# A nanobody against the helical face of an ABM domain

A tyrosine on one helix of the target, an ABM domain-containing protein from Cytophagia, lay at the meeting point of all three binding loops (CDRs) of the starting nanobody.

Target: MTFRLNSNIPDDDFSLVNKEVGAFLQKQAGFVSRELGKVNDSTWIDVLRWQSRKHFEEAYAKSADDETVKRMSDMINFDTVLPLSFNVHPISFQ

Starting nanobody: QVQLVESGGGLVQPGRSLRLSCAASGYRFSLLYMAWYRQAPGKQRELVASIWLEGSTDYADSVKGRFTISRDNGKNTVYLQMNSLKPEDTAVYYCNVGKGTYWGQGTQVTVSS

Predicted complex (target, then binder):
Amino acid sequence: MTFRLNSNIPDDDFSLVNKEVGAFLQKQAGFVSRELGKVNDSTWIDVLRWQSRKHFEEAYAKSADDETVKRMSDMINFDTVLPLSFNVHPISFQ
Amino acid sequence: QVQLVESGGGLVQPGRSLRLSCAASGYRFSLLYMAWYRQAPGKQRELVASIWLEGSTDYADSVKGRFTISRDNGKNTVYLQMNSLKPEDTAVYYCNVGKGTYWGQGTQVTVSS
């Protein structure tokens, strides 16, 4: 998904909280990888890879009341969130 | 916190239609997943339909082709269009967000001749 942060959230603060979110993700069954970064001065992209849709859905259910995920989520301007609904395949990235 | 306001339930004859609505507010991360569940007397609560922010949907086999879930992301509202209603659809219908985390109070749907 792509998004912007709320006003006055420094990039470093968002990066720091996301190290803690990374620790949460490493504990989840079926977690493969995460790519989090900026695509321009204001827009972030977050791409997660899971072994299956079911693994993602189980991790999301656990994260919905997780305090670290909530702290990270409160930094995001949810009016700017665009979900990426691609069927990701290595060839289709080109 | 999340607040969920359900509406649209009622008493209808078989073959008729109802549209349920659930307006959500609060913790936005929990609204990535929105769903309708139902519970008939003496039965366990069951998933009826679910929808993710990006539009992925799932349906119980018993409602496929008759029920349609949709969402308005600008209003944080999820809908359930229930067509060709049957007596076995009689239940309390619950709005759910956060995939089991937050629940509405429920709205009664009764399908009776």

Residues are numbered sequentially along each chain, not by an antibody scheme. All structures and outcomes described here were computed, and none was measured in the laboratory.

That tyrosine, Tyr60, was flanked by the target's Ser63, Ala64, Val69 and Phe78 beneath CDR1, and by its Arg53 and Pro83 beneath CDR2. Each round applied replacements to the working design, the best nanobody so far.

## The loops around the target's Tyr60

Round 1 introduced L53P/E54Y/T101V and gave a far poorer predicted binder. In CDR2, Leu53 and Glu54 had rested on the target's Pro83, with Glu54 also pairing with its Arg53, while CDR3 Thr101 had met its Ala64. The variant could not be placed reliably, and no single replacement could be blamed.

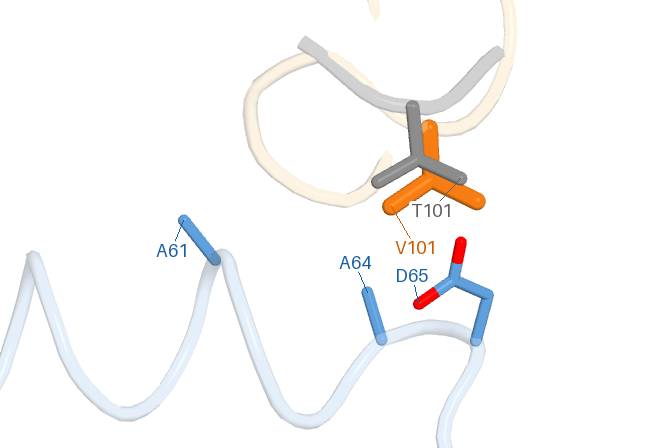
T101V overlaid on the earlier pose, with the old side chain gray, the new one orange and target Ala61, Ala64 and Asp65 blue. Dashes in these pictures mark polar contacts in a single prediction; the description keeps to bonds found in a majority of the models.

In round 2, L31R in CDR1 made a much poorer predicted binder. Leucine had only grazed the target's Tyr60, yet arginine left no dependable pose. So slight a contact did not explain the loss.

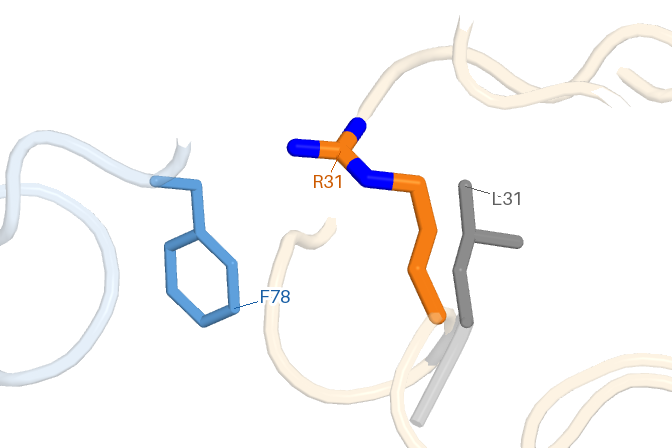
L31R beside target Phe78.

S56V in CDR2, tried in round 3, left predicted binding about the same and was not kept. Both serine and valine merely brushed the target's Arg53.

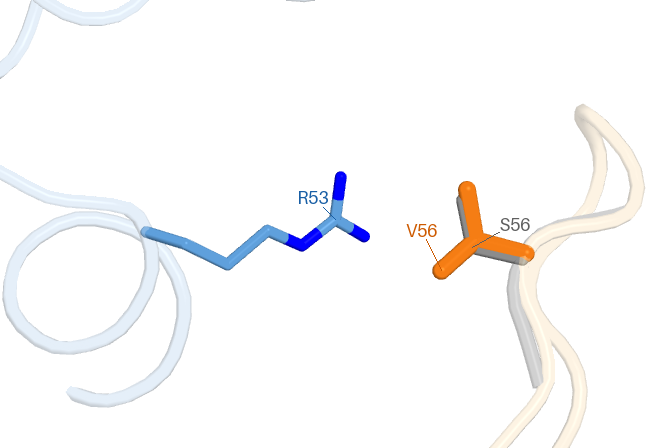
S56V beside target Arg53.

Round 4 placed G98V in CDR3, producing a far poorer predicted binder. Glycine had lightly touched the target's Tyr60, Ala61 and Ala64, whereas valine yielded no convincing complex. A branched side chain may not have fitted so near the helix.

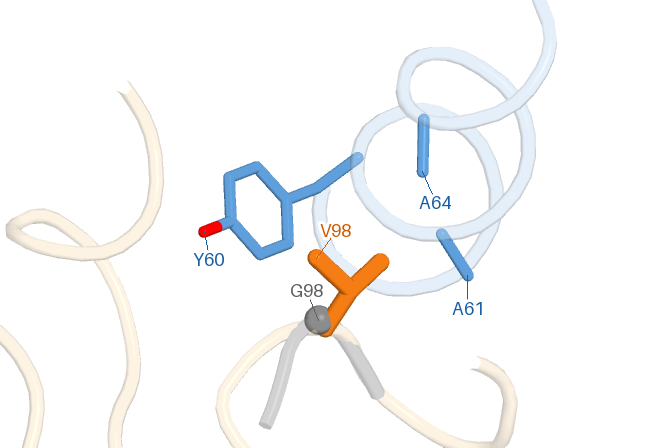
G98V with target Tyr60, Ala61 and Ala64.

With G98Y in round 5, the nanobody was again a much poorer predicted binder and lacked a reliable pose. That both valine and tyrosine failed suggested a need for glycine's small size or backbone freedom.

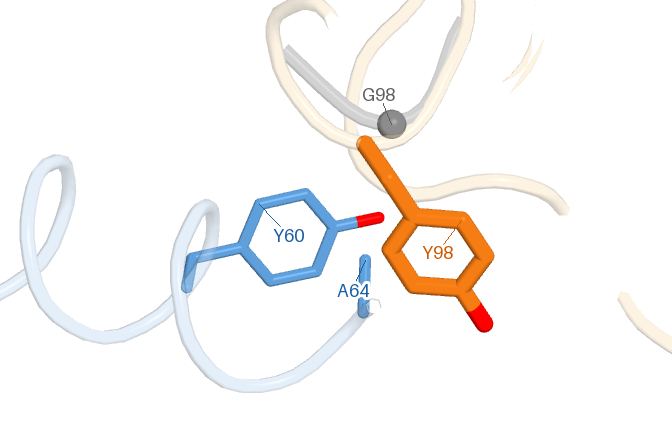
G98Y with target Tyr60 and Ala64.

## The CDR1 pocket and its borders

Round 6 tested F29Y, which gave a far better predicted binder and became the working design. Like phenylalanine, tyrosine nestled among the target's Tyr60, Ser63, Ala64, Val69, Ser73 and Phe78, and hydrogen-bonded to Tyr60 through its backbone. It also gained a hydrogen bond to Ser63, so the added hydroxyl probably satisfied a polar partner without sacrificing ring packing.

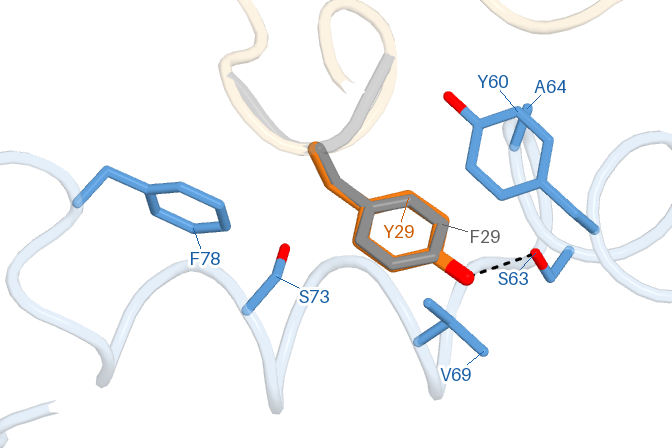
F29Y among target Tyr60, Ser63, Ala64, Val69, Ser73 and Phe78.

E54D, in round 7, gave a comparable predicted binder and was set aside. The shorter acid kept contact with the target's Pro83 but lost the salt bridge to its Arg53, suggesting that this pairing contributed little here.

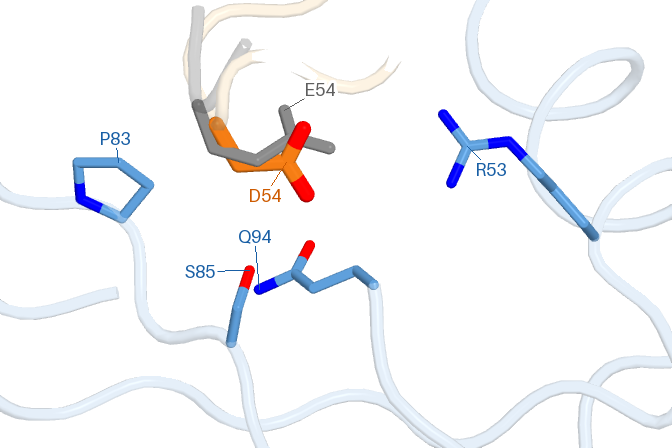
E54D near target Arg53, Pro83 and Ser85.

Round 8 combined R28W/L32E/E54M, and the result was a far poorer predicted binder with no trustworthy pose. The binder's Arg28 had lain against the target's Phe78 and paired with its Asp79, and Leu32 had covered part of its Tyr60. Removing the charges at binder positions 28 and 54, or putting an acid beside that ring, could each have contributed.

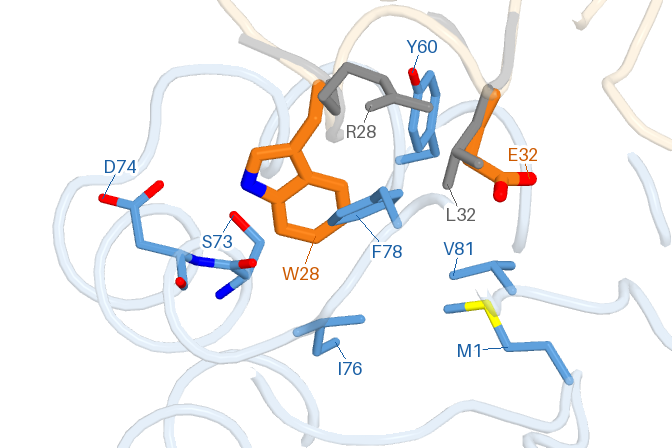
R28W/L32E overlaid on the earlier pose, near target Tyr60, Phe78 and Val81.

In round 9, Y29F/E54D/T101K yielded a much poorer predicted binder. Lys101 gained a salt bridge to the target's Asp65, but Phe29 lacked the bond to its Ser63 and Asp54 scarcely reached its Pro83. Given round 6, the missing hydroxyl was the likeliest cause.

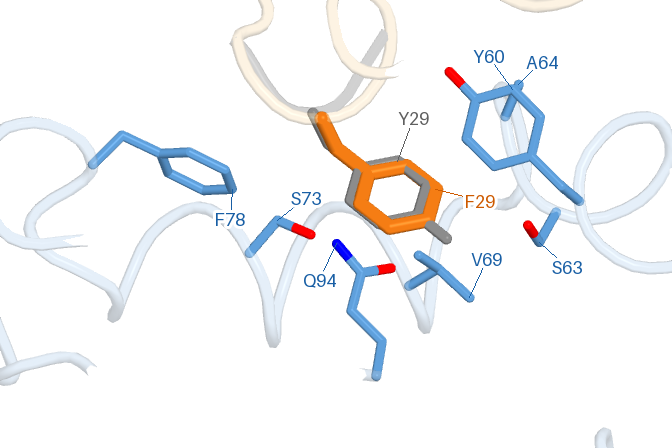
Y29F among target Tyr60, Ser63, Val69 and Phe78.

Y27M in CDR1 made a far poorer predicted binder in round 10. In the working design, Tyr27 leaned on the target's Lys70 and hydrogen-bonded to that residue's backbone and to target Ser73. Methionine preserved only the packing, which suggested that nonpolar contact was not enough.

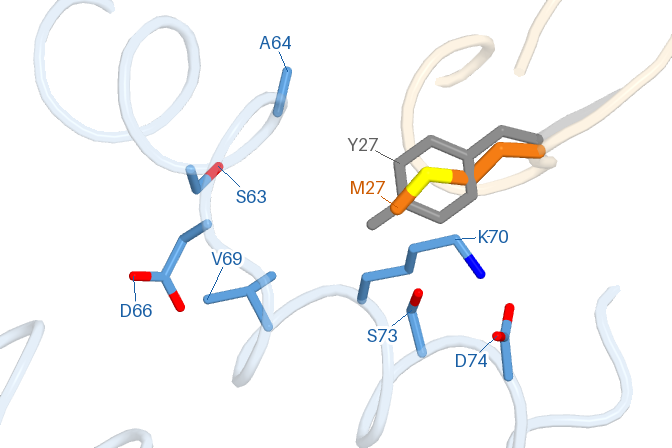
Y27M near target Val69, Lys70 and Ser73.

## The CDR3 edge and the CDR2 flank

Round 11 brought R28K/G98E/Y102W together and produced a much poorer predicted binder, which could not be positioned with confidence. Lysine conserved the charge that had faced the target's Asp79, and Tyr102 had only skimmed its Ala64 and Asp65. Losing the binder's Gly98 was a plausible cause in light of rounds 4 and 5, although it was not isolated here.

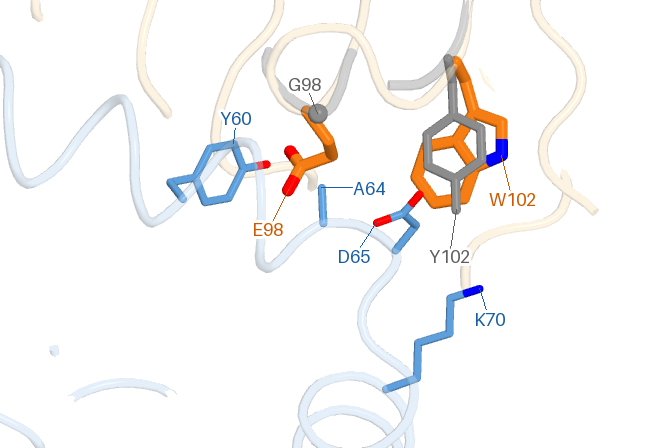
G98E/Y102W overlaid on the earlier pose, with target Tyr60, Ala64, Asp65 and Lys70.

The round 12 variant, L32F/Y33H/Y102R, was a poorer predicted binder. Phe32 reached beyond the target's Tyr60 to its Met1 and Phe78, and His33 stayed against Tyr60 as tyrosine had. In CDR3, however, Arg102 found no lasting partner and Thr101 lost its hold on the target's Ala64 and Asp65, perhaps outweighing the wider CDR1 contact.

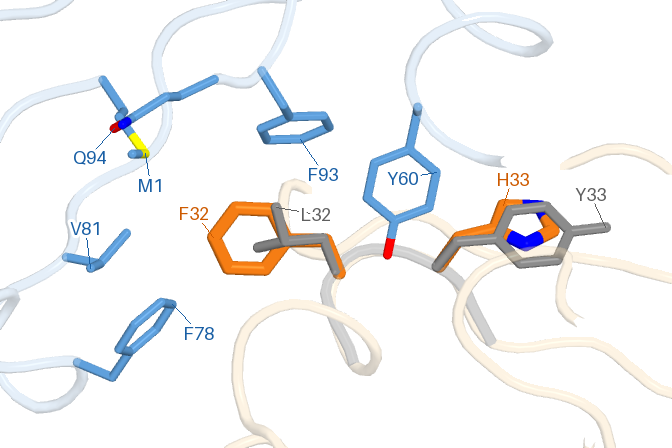
L32F/Y33H with target Met1, Tyr60 and Phe78.

Round 13 introduced S30A/E54D/S56V, giving a better predicted binder that was carried forward. Ala30 retained the backbone hydrogen bond to the target's Tyr60, which needed no serine hydroxyl. Asp54 paired with the target's Arg53 this time, Val56 settled against that arginine, and the unchanged Tyr102 gained a hydrogen bond to the backbone of target Ala64. E54D and S56V had each been neutral alone and S30A was never isolated, so credit belonged to the set.

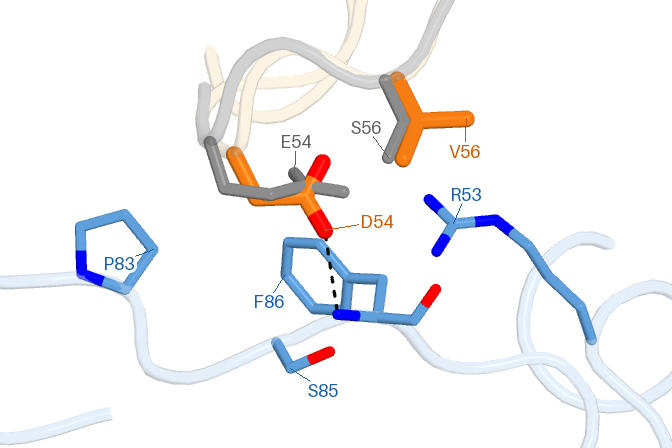
E54D/S56V near target Arg53, Pro83 and Ser85.

## The aromatic residues of CDR1 and their neighbours

In round 14, Y27F gave a poorer predicted binder. The ring still lay on the target's Lys70, but the hydrogen bonds to that backbone and to target Ser73 disappeared. As with methionine, the loss pointed to the value of the tyrosine hydroxyl.

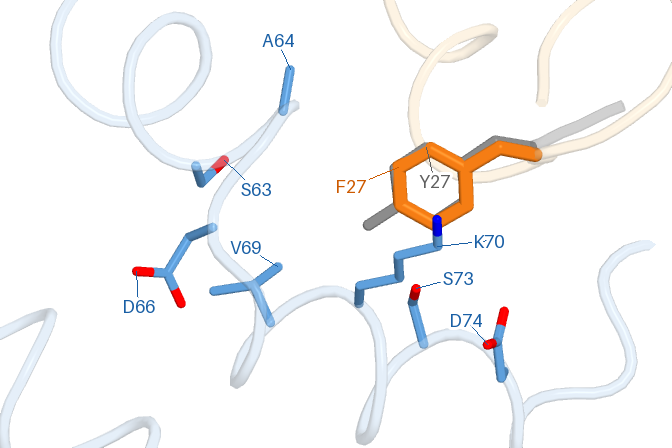
Y27F near target Val69, Lys70 and Ser73.

Y29F/L32F/T101S, in round 15, made a far poorer predicted binder. Phe29 lost the bond to the target's Ser63 and its packing against target Ser73 and Phe78. Phe32 again reached the target's Met1 and Phe78, while Ser101 made only glancing contact. Elsewhere, the binder's Tyr27, Asp54 and Lys99 lost interactions with the target's Ser73, Pro83 and Glu57, respectively, suggesting a general loosening.

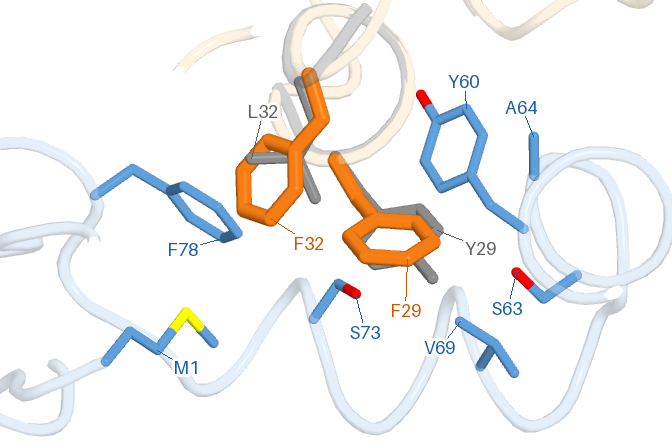
Y29F/L32F with target Met1, Tyr60, Ser63 and Phe78.

Round 16 tested Y33W and returned a poorer predicted binder. Tryptophan stayed against the target's Tyr60 and added a backbone hydrogen bond to it. However, Asp54 lost its salt bridge to the target's Arg53, Val56 its packing there, and Tyr102 its bond to target Ala64. The larger ring may have shifted the neighbouring loops.

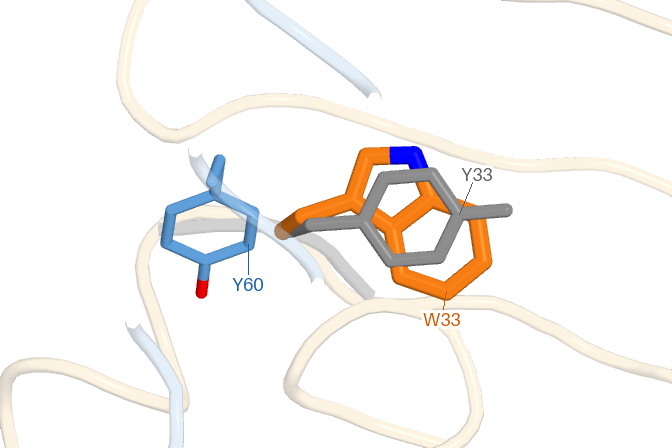
Y33W beside target Tyr60.

In round 17, L32P/D54E/V56S produced a much poorer predicted binder without a credible pose. The CDR2 replacements restored residues previously tolerated opposite the target's Arg53. Suspicion therefore fell on proline, which removed the leucine touching the target's Tyr60 and may have distorted CDR1, though it was not tested alone.

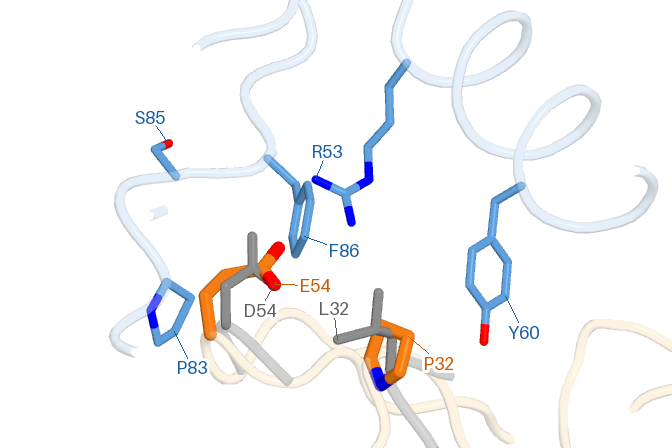
D54E/L32P overlaid on the earlier pose, with target Arg53, Tyr60 and Pro83.

## The interface as a whole

The best design was that of round 13, carrying F29Y/S30A/E54D/S56V. It was a far better predicted binder than the starting nanobody, and its interface was modelled with confidence.

Final nanobody: QVQLVESGGGLVQPGRSLRLSCAASGYRYALLYMAWYRQAPGKQRELVASIWLDGVTDYADSVKGRFTISRDNGKNTVYLQMNSLKPEDTAVYYCNVGKGTYWGQGTQVTVSS

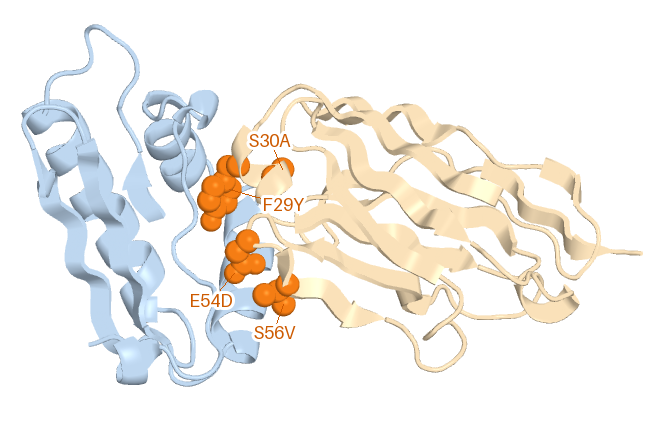
The final complex, with the target pale blue, the binder pale orange and side chains that differ from the start as orange spheres.

The predictions favored tyrosines at binder positions 27 and 29, combining ring packing with hydrogen bonds: the former to the target's Lys70 backbone and Ser73, the latter to its Ser63. Around the target's Tyr60, the best design kept Leu32, Tyr33 and Trp52, with glycine at 98, while Arg28 and Lys99 complemented the target's Asp79 and Glu57. The roles of Arg28, Trp52 and Lys99 were inferred from contacts alone. Opposite the target's Arg53, aspartate at 54 and valine at 56 were favored in combination with alanine at 30.

The predictions argued against removing the hydroxyl at binder position 27 or 29, adding a side chain at 98, or placing arginine at 31 or tryptophan at 33. Glutamate, proline and phenylalanine at 32 appeared only in poorer combinations, and an extra local contact tended not to help when contacts elsewhere were lost.